# A nanobody against a FAS1-like dehydratase domain

The target is a bacterial FAS1-like dehydratase domain-containing protein.

Target sequence: MEKTITLNAITEKEVELFRKATLTEAPEFPLTFATRFRELEFALLTDLKVDIQQLLHTDQSYVYHAPLKVGDVPEITTRIKENREKRGMQFVVLETLVKSGGELKITSEAQMVIRLKQGDSP

Starting nanobody, numbered sequentially along the chain: QVQLQESGGGLVQAGGSLRLSCAASGTDFRFGLYGWYRQAPGKEREFVATITSLGITNYADSVKGRFTISRDNAKNTVYLQMNSLKPEDTAVYYCAVILYWDPSKLYWGQGTQVTVSS

In silico complex, binder last:
Amino acid sequence: MEKTITLNAITEKEVELFRKATLTEAPEFPLTFATRFRELEFALLTDLKVDIQQLLHTDQSYVYHAPLKVGDVPEITTRIKENREKRGMQFVVLETLVKSGGELKITSEAQMVIRLKQGDSP
Amino acid sequence: QVQLQESGGGLVQAGGSLRLSCAASGTDFRFGLYGWYRQAPGKEREFVATITSLGITNYADSVKGRFTISRDNAKNTVYLQMNSLKPEDTAVYYCAVILYWDPSKLYWGQGTQVTVSS
Repeated sequence: MEKTITLNAITEKEVELFRKATLTEAPEFPLTFATRFRELEFALLTDLKVDIQQLLHTDQSYVYHAPLKVGDVPEITTRIKENREKRGMQFVVLETLVKSGGELKITSEAQMVIRLKQGDSP
Repeated sequence: QVQLQESGGGLVQAGGSLRLSCAASGTDFRFGLYGWYRQAPGKEREFVATITSLGITNYADSVKGRFTISRDNAKNTVYLQMNSLKPEDTAVYYCAVILYWDPSKLYWGQGTQVTVSS
């Protein structure tokens, strides 16, 4: 399962808002801005019918292949790499690719653990 | 600090419509996943609909085609248009948001009652 969208060109104001909202001392534009690319992660979790209220743990990693800058037009592709259930827990791994002008800029991976709330969960 | 205030709930006959509103303050409205959840008496709170900052929507199967989530960035407000209401839609409806930079925190409104009579 995979989703792709194209975002509007990155503005200086958007970058500044991310820095302020994260309370980052923001020496590096891509780190705080990369969390913004999580749009499709939550869309895919909803497609999987994940109850985000039961989110127990999340981990996020980023690989920066090339810098993003103001004026870039990001294309975001997020896919489900893994979706497993074990012992009343759901384990989901989501991969996001951020491209601009056809060039891969960022790869990120979100790992999530969700408690299943079924009354008959084994 | 994020604050969410719901309005628009009430009593309506089956087949009727209601529009819920959720006014958000204390954050940049553009960078969060907003949603509606509902809780019927004796049941757990369940997902109804979500909308991303770019307008990507998702719906619970039970409401698909009848409910529409939307947002108005100028008013910092998220809406839930509920059409063709059924008695099983009766619940307290909650607005919620997850901010993209801290998804471990789920912020909730205080809820608005929707009652659908047959």

Every structure and outcome here comes from prediction, and none from a laboratory measurement.

## The loops around target E39 and F42

Problem: The starting nanobody is the first template, the design to beat. Its R30 in CDR1 grazes target E14 and L17, while T52 in CDR2 hydrogen-bonds to target E39. What follows from R30->I with T52->I?

Solution: The ranking hardly moves, and the template stays. I30 finds no lasting contact, and I52 rests against target E39 without the hydrogen bond. Isoleucine, branched like threonine, may fill the space adequately.

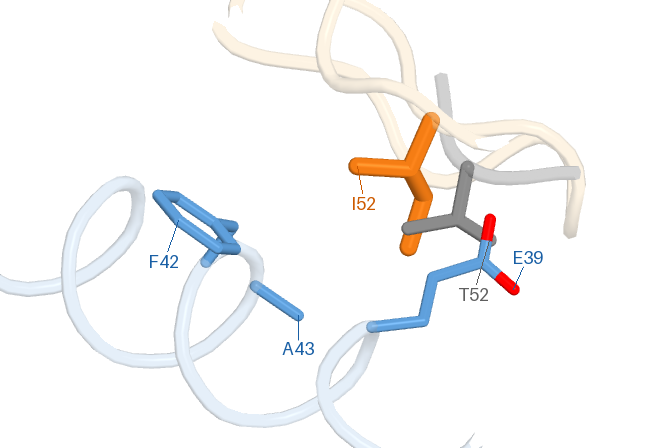
T52->I beside target E39, F42 and A43, with the old side chain gray, the new one orange and target residues blue. Here and below, any dashes link polar atoms that lie close in one sampled model; some don't hold up in repeat predictions, and the text doesn't count them.

Problem: In CDR3, I98 lies against target F42 and I52. How does I98->M fare?

Solution: It comes out level and is not kept. M98 touches target F42 but not I52, while binder P103 reaches target H57. Either hydrophobic side chain seems to serve.

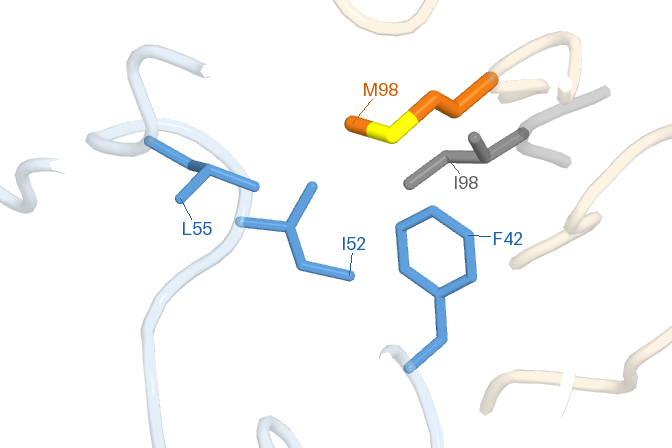
I98->M near target F42, I52 and L55.

Problem: Binder F31 in CDR1 contacts target F18 and R36, and I56 in CDR2 contacts target I5. What do F31->Y and I56->P do together?

Solution: The pair ranks worse and is dropped. The prediction cannot place the nanobody reliably, so no contacts explain the loss. Proline might distort CDR2, or the added hydroxyl might fit poorly.

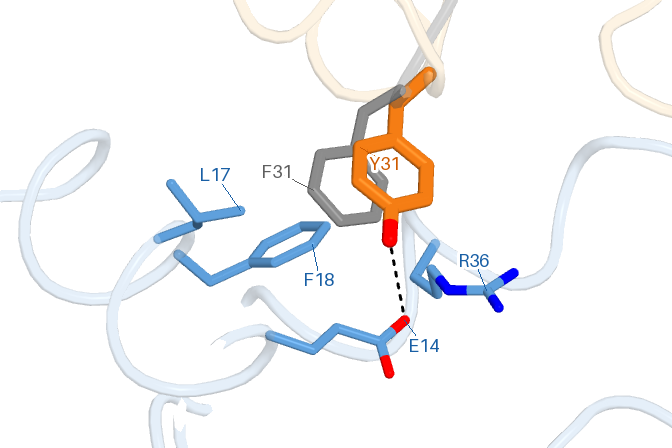
F31->Y near target L17, F18 and R36.

Problem: Binder T52 bonds to target E39, as does the backbone of L54, whose side chain meets target L7. What about T52->Y with L54->R?

Solution: This comes out behind in the prediction, again with an uncertain placement, and the template stands. Crowding around target E39 is plausible, but neither change can be singled out.

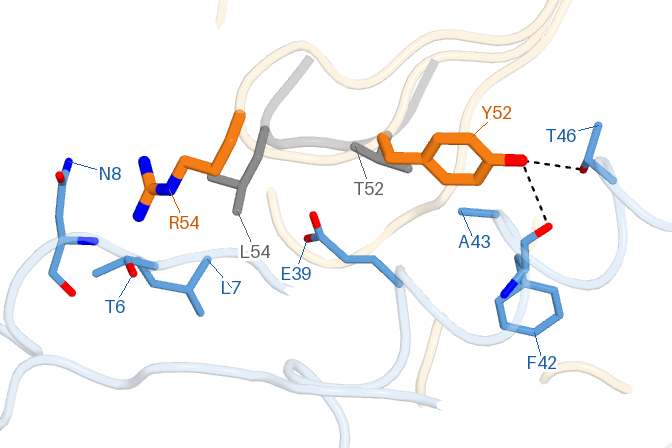
T52->Y and L54->R around target L7, E39 and F42.

## The face bearing target R36, R38 and H57

Problem: Binder F31 leans on target F18 and R36, and P103 in CDR3 on target F42 and T58. Where do F31->E and P103->S leave the design?

Solution: The predicted gain is large, and this becomes the template. E31 forms a salt bridge with target R36, S103 hydrogen-bonds to target R38 and H57, and binder F29 now covers target F18 and A21. Giving these polar target residues partners probably helps, though the two changes share the credit.

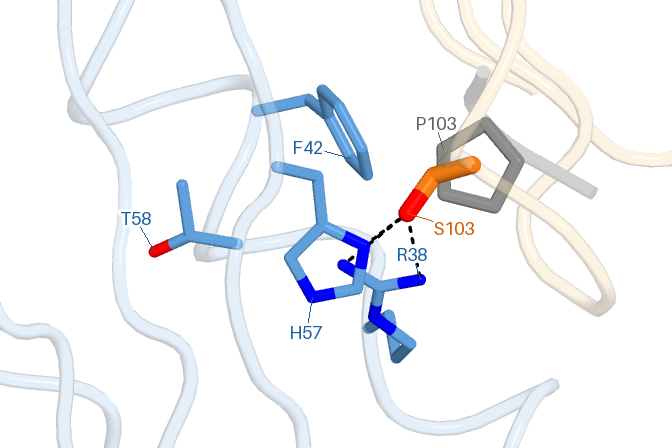
P103->S among target R38, F42, H57 and T58.

Problem: In CDR2, N58 hydrogen-bonds to the backbone of target T46, while S103 bonds to target R38 and H57. What happens with N58->Y and S103->R?

Solution: The design ranks far worse and is set aside. Y58 touches target A43 and T46 without the bond, and R103 holds target H57 only through a backbone bond. Lost polar pairings, or a positive charge near target R38, could be responsible.

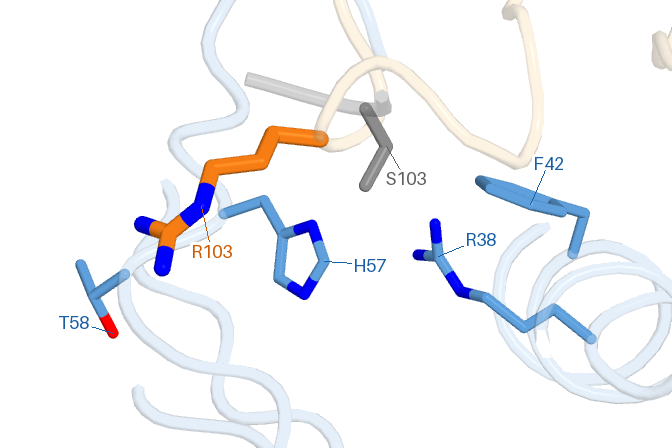
S103->R near target R38, F42 and H57.

Problem: Binder L54 sits against target E39 and bonds to it through the backbone, and W101 in CDR3 touches target T35. How do L54->F and W101->V compare?

Solution: They come out ahead, and both enter the template. F54 keeps the backbone bond and reaches target L7, V101 only brushes target F18 and T35, and binder Y100 gains target R36. The ring may fill its site better, or the smaller valine may let CDR3 settle.

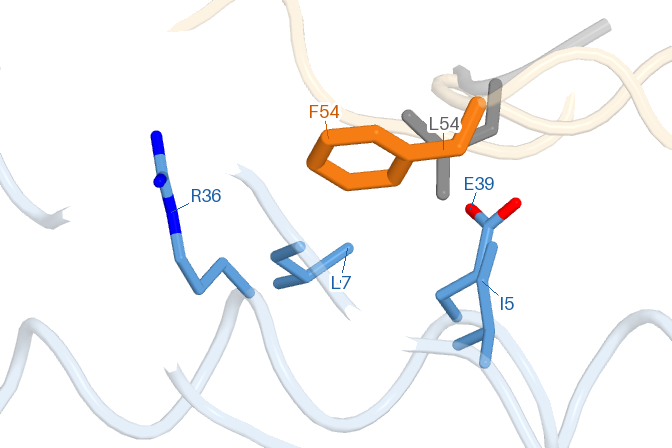
L54->F beside target I5, L7, R36 and E39.

Problem: In CDR3, Y100 touches target R36, E39 and F42, hydrogen-bonds to E39, and makes a backbone bond to target R38. What does Y100->L do?

Solution: It is predicted to weaken binding sharply and is discarded. L100 keeps those neighbors and the backbone bond, but cannot hydrogen-bond to target E39, and binder F54 loses its bond there too. Hydrophobic contact alone apparently cannot replace a ring that carries a hydroxyl to the carboxylate.

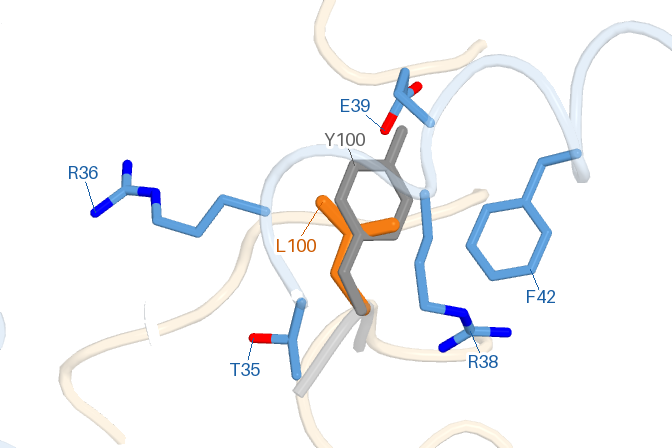
Y100->L among target T35, R36, R38, E39 and F42.

## The flanks at target Q53, T46 and F18

Problem: Binder T52 bonds to target E39 and touches A43, while L106 in CDR3 lies against target Q53. What comes of T52->A with L106->Q?

Solution: A large predicted loss leaves the template in place. The nanobody shifts: A52 loses the bond and target A43, Q106 bonds to the backbone of target I52, and binder L33 leaves target T46 and I52. The new bond evidently fails to compensate, though either change could drive the shift.

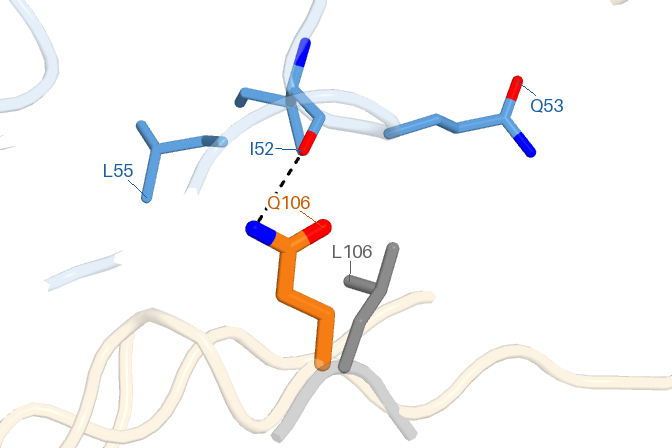
L106->Q near target I52, Q53 and L55.

Problem: In this template, binder N58 hydrogen-bonds to target T46 and D47. What does N58->Y do alone?

Solution: It ranks worse and is not adopted. Y58 still touches target T46 but bonds to neither residue, suggesting that a compact amide suits this polar spot better than a ring.

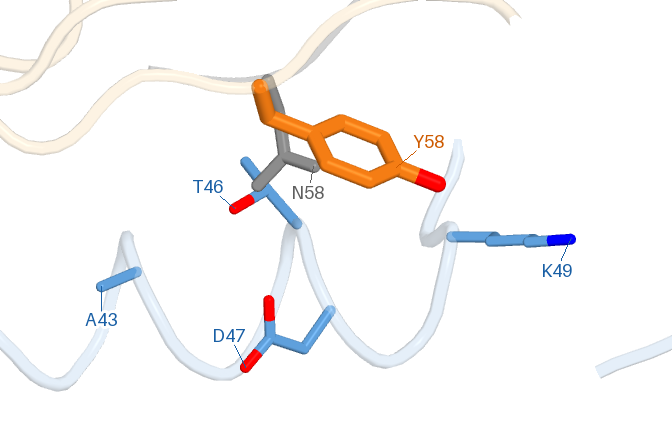
N58->Y near target A43, T46, D47 and K49.

Problem: In CDR1, F29 covers target F18 and A21. How does F29->V turn out?

Solution: It ranks better and becomes the template. V29 touches the same residues, while the nanobody's framework gives up some contact with target Q53. The contacts do not explain the gain; perhaps valine fits against this helix more easily.

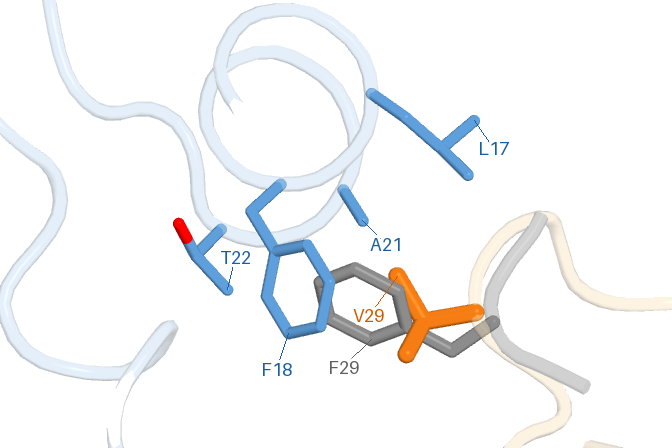
F29->V beside target L17, F18, A21 and T22.

## The loops along target T35 to T46

Problem: Binder V29 meets target F18 and A21, and Y100 spans target T35, R36, R38, E39 and F42. What is the effect of V29->M with Y100->T?

Solution: The pair falls far behind in the prediction and is dropped. M29 adds target R36. T100 bonds to the backbone of target T35, but neither it nor binder T52 now hydrogen-bonds to target E39. That echoes Y100->L, although methionine may contribute.

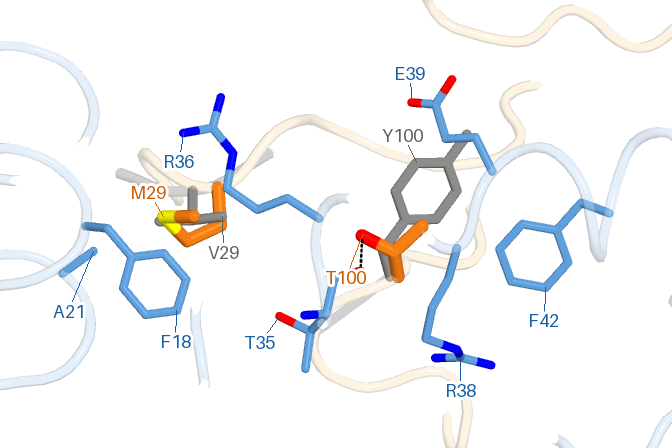
Y100->T and V29->M around target F18, A21, T35, R36 and E39.

Problem: Binder V101 touches target T35, and S103 bonds to target R38 and H57. What if V101->W and S103->P restore the starting residues?

Solution: The result ranks far worse, with no dependable placement, so the template holds. Proline lacks serine's hydroxyl and tryptophan needs more room, but these explanations cannot be separated.

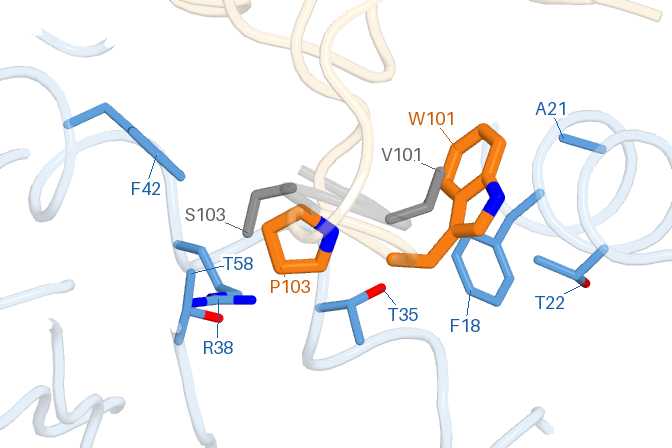
S103->P and V101->W near target F18, T35, R38 and F42.

Problem: Binder T52 still bonds to target E39 and touches A43. How does T52->A fare by itself?

Solution: This change suffices for a large predicted loss and is rejected. A52 touches only target E39, and CDR1 loses contact with target L17, F18 and T46. Since isoleucine was tolerated alongside R30->I, the missing bulk may matter at least as much as the missing hydroxyl.

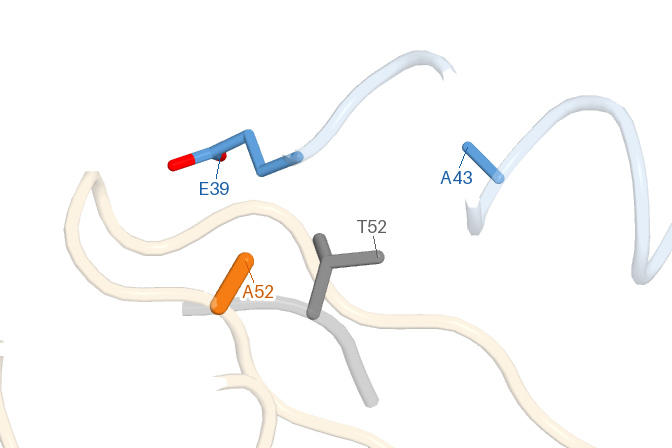
T52->A beside target E39 and A43.

Problem: With V29 in the template, binder N58 bonds to the backbone of target T46. What does N58->Y do in this setting?

Solution: It ranks far worse and is left out. Y58 touches target T46 without bonding, binder L33 loses that residue, and binder T52 loses target A43. The ring may both remove an anchor and nudge neighboring loops away.

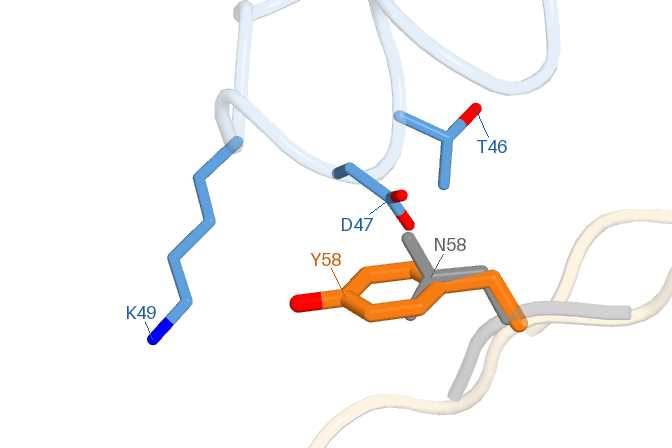
N58->Y beside target T46, D47 and K49.

Problem: Binder S103 hydrogen-bonds to target R38 and H57. Where does S103->H land?

Solution: It comes out behind, and serine stays. H103 bonds to and rests against target H57 but misses R38. A small hydroxyl seems better placed to serve both, consistent with the arginine and proline variants.

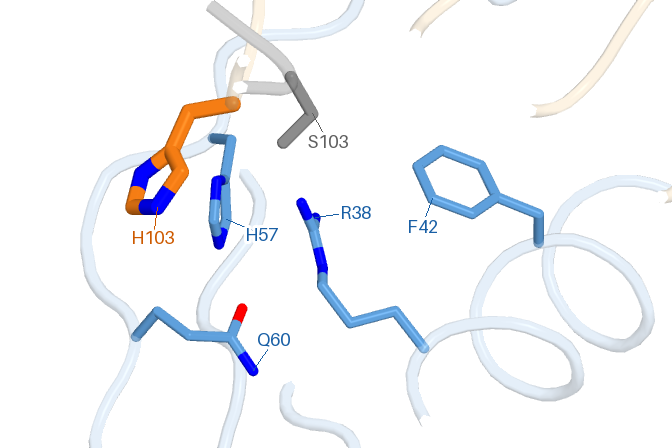
S103->H among target R38, F42, H57 and Q60.

## What the target wants

The best design carries F29->V, F31->E, L54->F, W101->V and P103->S. It ranks far better than the start, and its interface is predicted with confidence.

Final sequence: QVQLQESGGGLVQAGGSLRLSCAASGTDVREGLYGWYRQAPGKEREFVATITSFGITNYADSVKGRFTISRDNAKNTVYLQMNSLKPEDTAVYYCAVILYVDSSKLYWGQGTQVTVSS

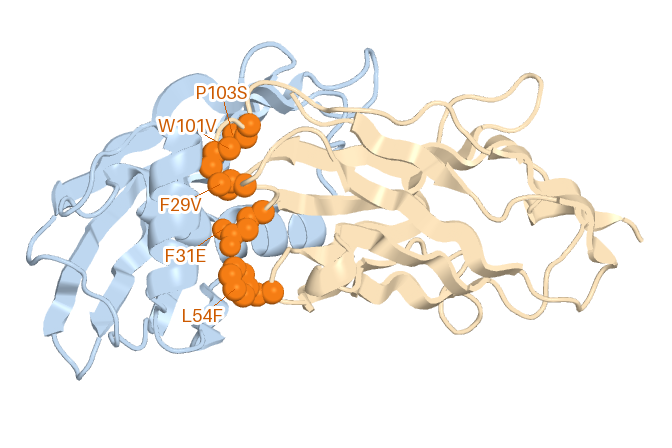
The final complex, with the target pale blue, the nanobody pale orange and the changed side chains as orange spheres.

The predictions favor a binder centered on target E39, with hydrogen bonds from tyrosine at binder position 100, threonine at 52 and the CDR2 backbone. Beside it, binder L33, I98 and Y100 cover target F42 with nonpolar surface.

Around that core, they favor small polar side chains: serine at 103 for target R38 and H57, and asparagine at 58 for target T46. Valine at 29 suits target F18 and A21. Glutamate at 31 for target R36, phenylalanine at 54 for target L7 and valine at 101 are also favored, though each gained only as part of a pair. At the edge, binder L106 and W108 meet target Q53, and binder E44 pairs with target K117.

The changes to avoid, by these predictions, are shrinking 52 to alanine, replacing the tyrosine at 100, putting tyrosine at 58 and enlarging the serine at 103.